# Side-chain swaps in a minibinder against Pal

The target was the peptidoglycan-associated lipoprotein Pal from Rhodobacterales.

Target sequence: MLFAANQTTLSGDARAVLARQAEWLNKHGNFSAVVQGHAEETGTREYNLALGARRASAVQEYLVAQGVSSDRIRTLSFGKERPAEICSNESCYAQNRRAVTVVSDTGAGT

Starting binder: MSAAERHIDNYLRKGGTPKQLLRALRKKILALLTAQTEPGKDLPYVFRQFDFYVRVLEKAKEWVKRNQ

All structures and effects on binding described here were predicted by computer, and none was measured in the laboratory.

## L30A and L57Y

Leu30, on the binder's second helix, rested against Pal's Phe31, Val103 and Ser104, while Leu57, on the third, had no lasting partner. The calculation strongly favored this mutant, which became the template, the design on which further swaps were made. Ala30 kept those contacts, Tyr57 reached Pal's Trp24, and binder Arg26 gained Pal's Phe31 and a salt bridge to Asp105. A closer helix fit, the added aromatic contact, or both could have helped.

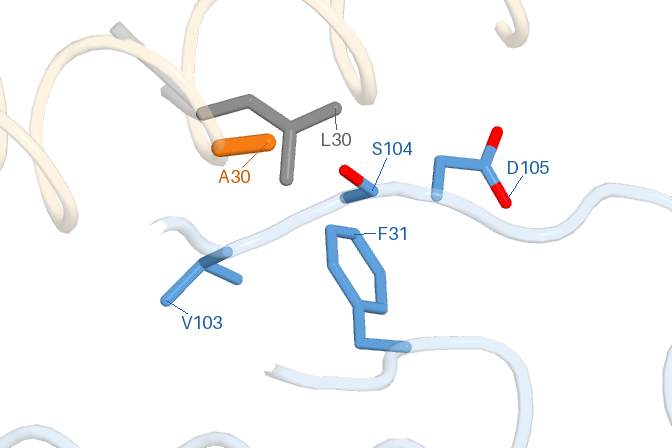
L30A beside Pal's Phe31, Val103, Ser104 and Asp105, with the old side chain gray, the new one orange and target residues blue. Here and below, any dashes link polar atoms that lie close in one sampled model; the text follows the consensus of the predictions, so the two can differ.

## A30L and Y57Q

The template's Ala30 sat on Pal's Phe31, Val103 and Ser104, and its Tyr57 on Trp24. Replacing both was disfavored. Leu30 touched the same residues, but Gln57 found no stable partner, so either the returning bulk or the missing ring may have been responsible.

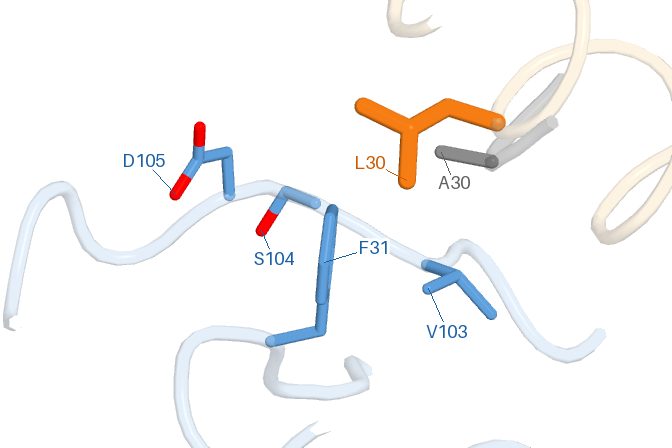
A30L with Pal's Phe31, Val103, Ser104 and Asp105.

## A30W and Q36V

These swaps enlarged Ala30, over Pal's Phe31 patch, and replaced Gln36, which grazed Pal's Val17 and Gln21. The calculation heavily disfavored the mutant and could not place it reliably. Tryptophan was probably too large for the site, although valine, a weaker helix former, may have contributed.

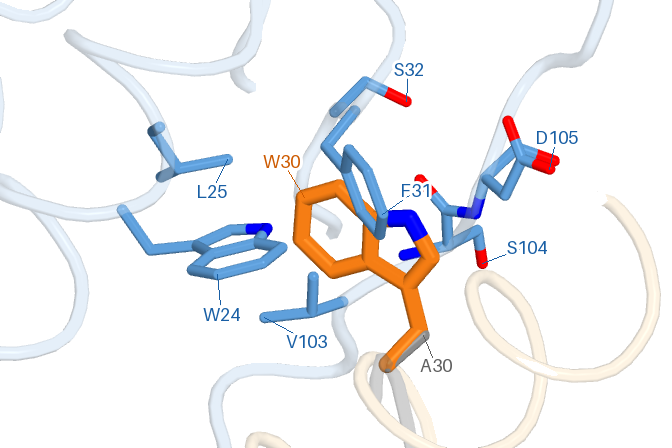
A30W, overlaid on the template's pose, with Pal's Trp24, Phe31, Val103 and neighbors.

## L33V and F47I

Binder Leu33 lay among Pal's Gln21, Trp24 and Val103, with a backbone hydrogen bond to Gln21, and binder Phe47 leaned on Pal's Arg20. This pair was strongly disfavored. Both replacements kept their partners, while binder Ala30 lost Pal's Ser104. The contacts explained little, but smaller, beta-branched side chains may have fitted loosely and suited the helices less well.

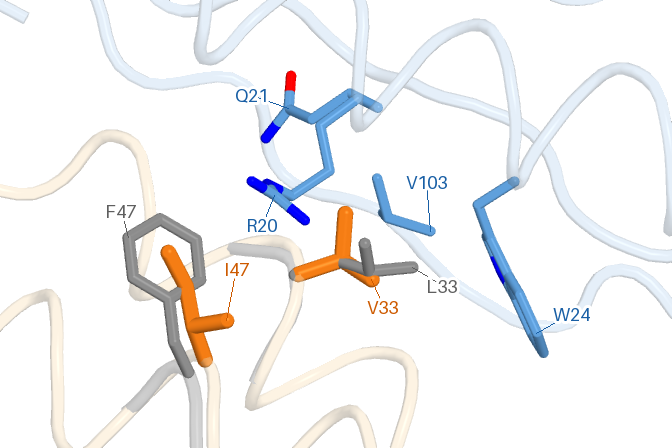
L33V and F47I with Pal's Arg20, Gln21, Trp24 and Val103.

## T37Y and P39H

Thr37, ending the binder's second helix, paired backbones with Pal's Met1 and hydrogen-bonded to the Thr101 backbone. Pro39, in the following loop, touched Pal's Leu2 and Arg98. The calculation came down heavily against the mutant. Tyr37 only brushed Pal's Val17, His39 held nothing consistently, and binder Ala30 left its patch, suggesting that the added bulk had displaced the helix.

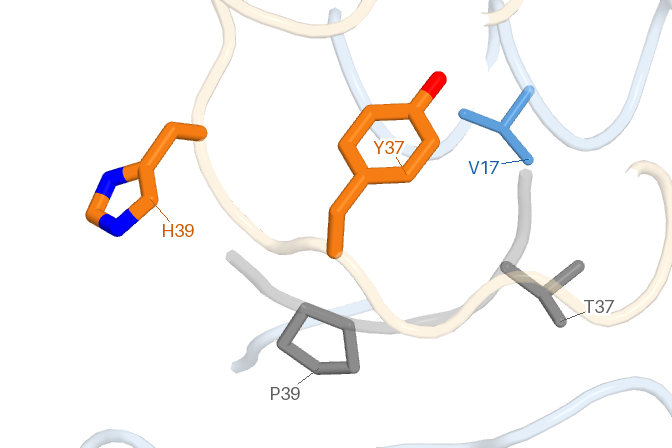
T37Y and P39H near Pal's Val17, with the old binder overlaid on the new pose.

## A30L and E58Y

Ala30 faced Pal's Phe31, Val103 and Ser104, and Glu58, on the binder's third helix, hardly reached Pal's His28. The mutant was disfavored by a wide margin. Yet Leu30 added Pal's Asp105, and Tyr58 hydrogen-bonded to His28. Crowding at position 30 was a plausible cost, though the contacts did not establish it.

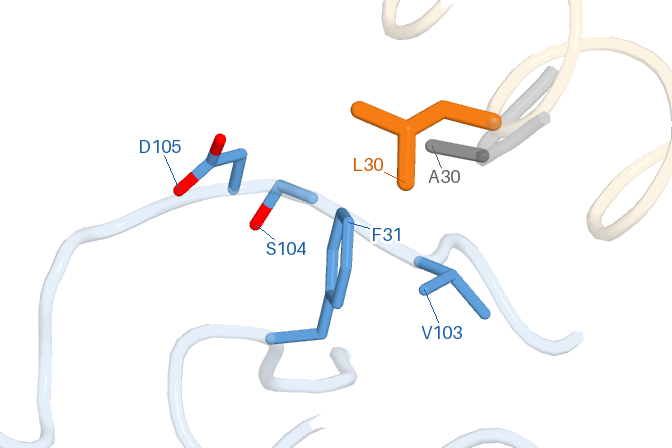
A30L against Pal's Phe31, Val103, Ser104 and Asp105.

## I29M and A30P

Binder Ile29 touched Pal's Trp24, and Ala30 the neighboring Phe31 patch. The calculation disfavored these swaps. Both new residues kept their partners, but binder Arg26 stopped packing against Pal's Asp105, and Pro39 lost Pal's Leu2. Proline cannot donate a backbone hydrogen bond and may have distorted the helix.

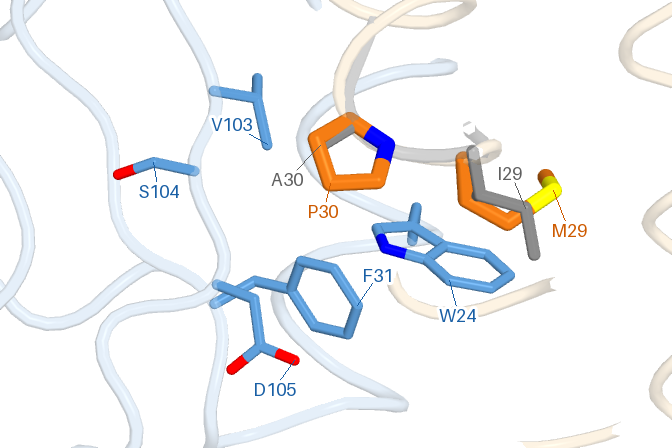
I29M and A30P with Pal's Trp24, Phe31, Val103, Ser104 and Asp105.

## P39I and F50M

The binder's Pro39 met Pal's Leu2 and Arg98, and Phe50, on its third helix, met Trp24. Swapping them was sharply disfavored, leaving no trustworthy binding arrangement. The loop may have missed proline's rigidity, or Trp24 its aromatic neighbor.

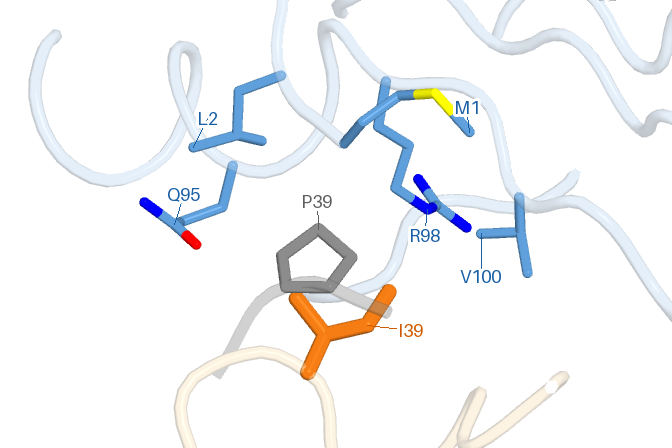
P39I, overlaid on the template's pose, with Pal's Met1, Leu2, Gln95, Arg98 and Val100.

## I29T and L33D

Binder Ile29 and Leu33 both covered Pal's Trp24, with Leu33 also reaching Gln21 and Val103. The calculation strongly disfavored the polar replacements and found no dependable pose. Burying aspartate on this hydrophobic surface was probably costly, and threonine offered less nonpolar cover.

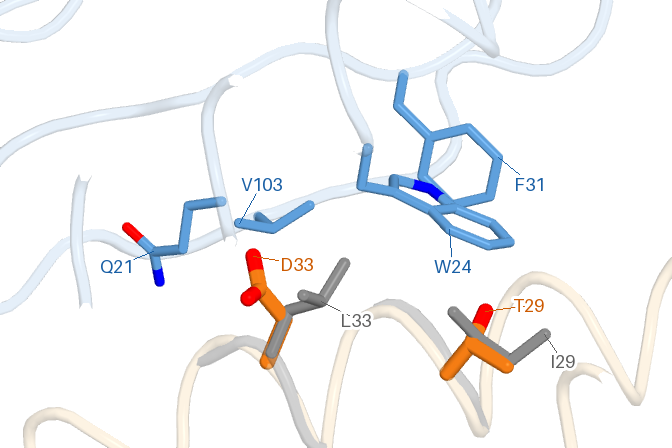
I29T and L33D, overlaid on the template's pose, with Pal's Gln21, Trp24, Phe31 and Val103.

## T37S and V54A

Binder Thr37 hydrogen-bonded to the backbones of Pal's Met1 and Thr101, while Val54, on the third helix, touched Trp24. This mutant was favored and became the template. Ser37 and Ala54 preserved those interactions, binder Ile29 gained Pal's Phe31, and Glu58 formed a hydrogen bond to Pal's His28. Trimming either side chain, or both, may have let the helices settle closer.

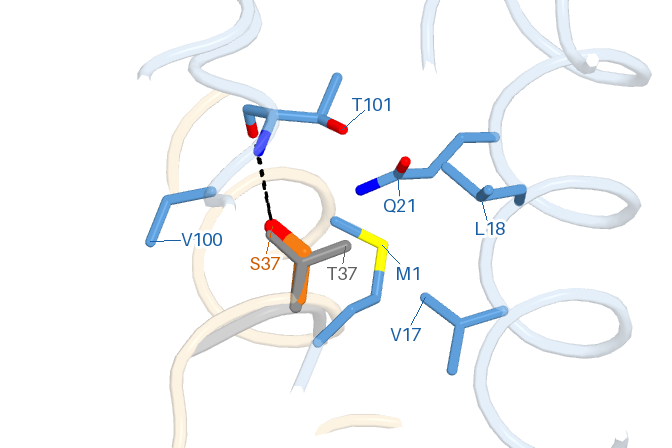
T37S with Pal's Met1, Val17, Leu18, Gln21, Val100 and Thr101.

## P39V and A54D

Pro39 rested on Pal's Leu2 and Arg98, and the newly installed Ala54 on Trp24. The calculation disfavored changing the two. Val39 added Pal's Gln95 and Asp54 stayed on Trp24, but binder Ile29, Ala30 and Glu38 lost Pal's Phe31, Ser104 and Val100, respectively. A larger, charged group against the indole may have disturbed the fit.

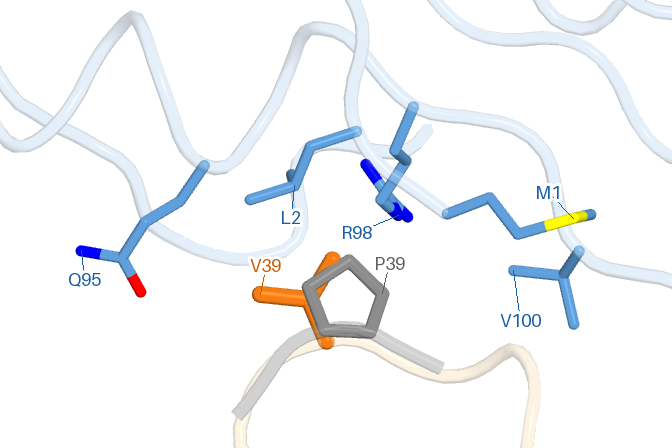
P39V with Pal's Met1, Leu2, Gln95, Arg98 and Val100.

## A30V and A54V

Here valine replaced the binder alanines facing Pal's Phe31 patch and Trp24. The result was strongly disfavored. Both valines retained their partners, but binder Ile29 lost Pal's Phe31, and Arg26 no longer packed against Asp105. Even modest branching seemed enough to hold the helices off the surface.

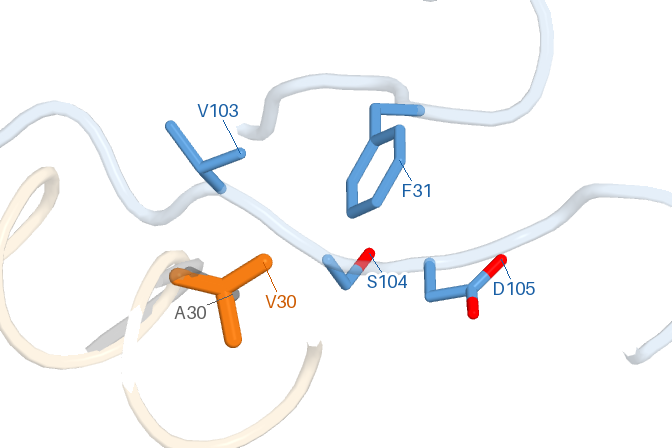
A30V with Pal's Phe31, Val103, Ser104 and Asp105.

## L12F and S37Q

Leu12, on the binder's first helix, had no regular contact with Pal, whereas Ser37 bonded to the target's Met1 and Thr101 backbones. The calculation heavily disfavored this mutant. Phe12 remained uninvolved, while Gln37 spread onto Pal's Val17, Leu18 and Gln21. Binder Leu33 lost its packing against Gln21, and Glu38 lost Pal's Val100. Glutamine probably crowded the site, although Phe12 could have affected the fold.

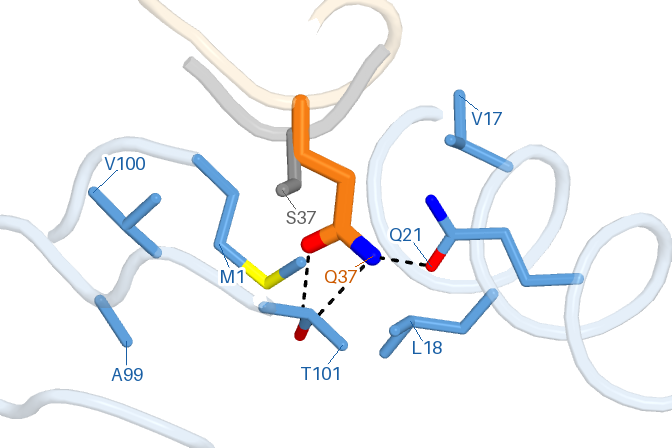
S37Q with Pal's Met1, Val17, Leu18, Gln21 and Thr101 among the surrounding residues.

## R26E and L33W

Binder Arg26 touched Pal's Phe31 and formed the salt bridge to Asp105, and Leu33 lay among Pal's Gln21, Trp24 and Val103. These swaps were disfavored by a large margin. Glu26 put like charges together near Asp105. Trp33 extended to Pal's Leu25, Thr101 and Val102, but binder Ile29 lost Trp24, and Ala30 lost Phe31 and Val103. Repulsion and wedging were both likely costs.

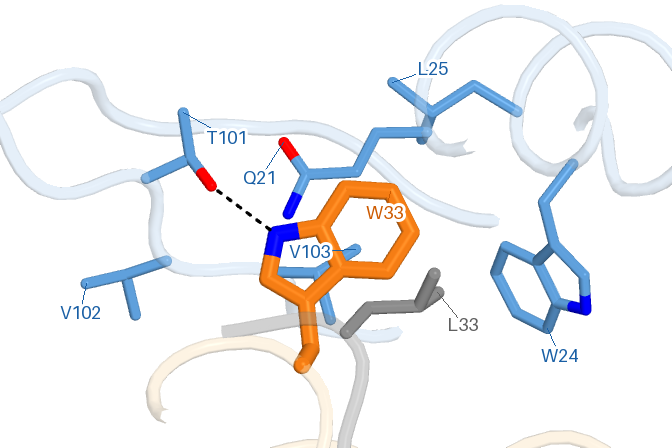
L33W with Pal's Gln21, Trp24, Leu25, Thr101, Val102 and Val103.

## E38Q and E58I

The binder's loop residue Glu38 lay against Pal's Val100, and Glu58 hydrogen-bonded to His28. The calculation was essentially indifferent, and the template was kept. Gln38 stayed on Val100, while Ile58 only skimmed His28. Neither charge nor the His28 bond appeared essential, unless the effects canceled.

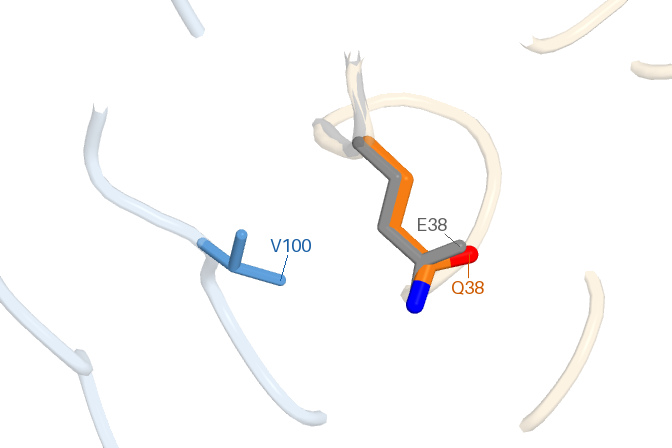
E38Q beside Pal's Val100.

## A54W and E58L

On the binder's third helix, Ala54 faced Pal's Trp24 and Glu58 bonded to His28. This combination was strongly disfavored. Trp54 touched both target residues, Leu58 engaged neither, and binder Ile29 and Ala30 lost Pal's Phe31 and Ser104, respectively. Since the previous mutant had tolerated losing Glu58, bulk at position 54 was the likelier cause.

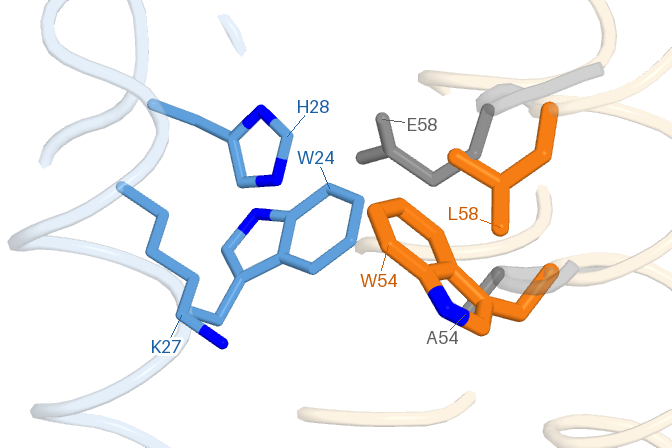
A54W and E58L with Pal's Trp24, Lys27 and His28.

## P39N and F47L

Binder Pro39 contacted Pal's Leu2 and Arg98, and Phe47 contacted Arg20. The mutant was neither favored nor disfavored, so the template stood. Asn39 kept proline's partners and added a hydrogen bond to Pal's Gln95 backbone. Leu47 stayed on Arg20, though binder Asp51 lost its salt bridge to that arginine. The gain may have offset the loss.

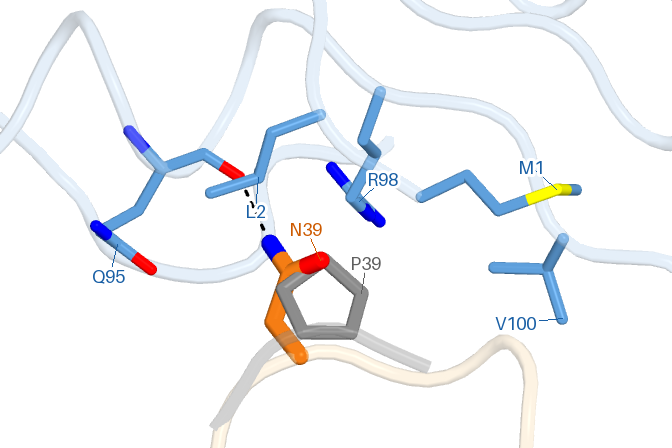
P39N with Pal's Met1, Leu2, Gln95, Arg98 and Val100.

## P39S and A54V

Pro39, against Pal's Leu2 and Arg98, was swapped along with Ala54, against Trp24. The calculation disfavored the pair. Ser39 made only faint contacts, and although Val54 remained on Trp24, binder Ile29 lost Pal's Phe31 and Glu58 lost its His28 bond. Those losses reversed the gains seen with T37S and V54A, hinting that alanine had allowed the closer fit.

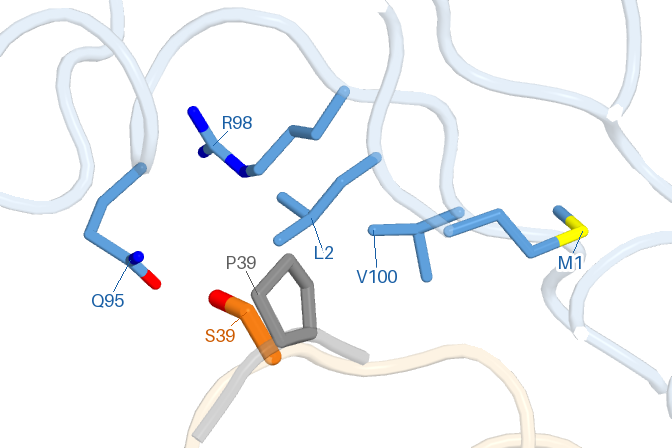
P39S with Pal's Met1, Leu2, Gln95, Arg98 and Val100.

## I29L and F50Y

Binder Ile29 bridged Pal's Trp24 and Phe31, and Phe50 also lay on Trp24. These conservative swaps were heavily disfavored. Leu29 kept only Trp24, Tyr50 scarcely reached it, and binder Arg26 lost its Asp105 salt bridge. The packing around Trp24 seemed sensitive to altered branching, an added hydroxyl, or both.

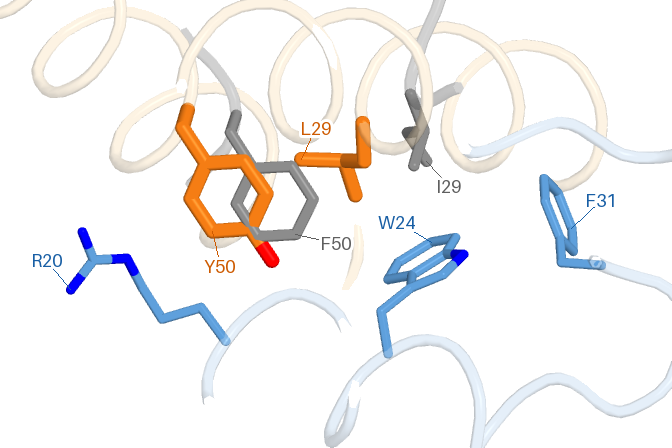
I29L and F50Y with Pal's Arg20, Trp24 and Phe31.

## The resulting design

The best design carried L30A, L57Y, T37S and V54A. The calculation strongly favored it over the starting binder and modelled its interface with confidence.

Final binder: MSAAERHIDNYLRKGGTPKQLLRALRKKIAALLTAQSEPGKDLPYVFRQFDFYARVYEKAKEWVKRNQ

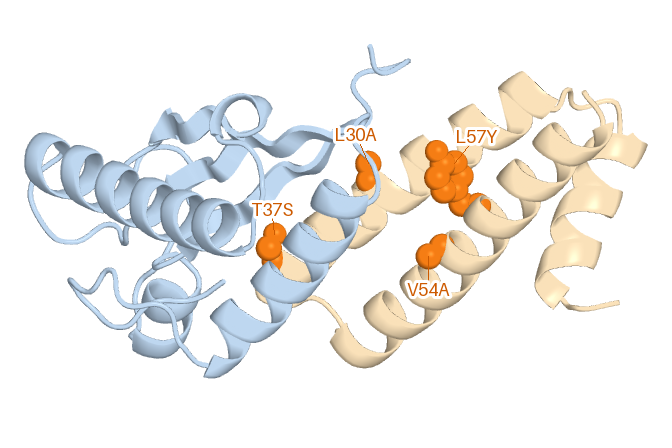
The final complex, with Pal pale blue, the binder pale orange and side chains changed from the start as orange spheres.

## What the predictions favored against Pal

Because swaps came in pairs, individual preferences remained inferences. The predictions favored surrounding Pal's Trp24 with hydrophobic binder residues: Ile29 and Leu33 from one helix, and Phe50 and Tyr57 from the other. They also favored small side chains at the apparent tight spots, with Ala30 over Pal's Phe31, Val103 and Ser104, Ala54 against Trp24, and Ser37 bonding to the Met1 and Thr101 backbones. At the edge, binder Arg26 supplied a positive partner for Pal's Asp105.

There was some latitude at binder positions 38, 39, 47 and 58, where Gln38 with Ile58, and Asn39 with Leu47, left predicted binding about the same. The changes to avoid were added bulk at 30, 37 or 54, negative charge at 26, 33 or 54, proline at 30, and reshaping of the side chains at 29, 33 or 50. Mutants whose larger residues reached more of Pal were often disfavored, apparently because they loosened the fit elsewhere.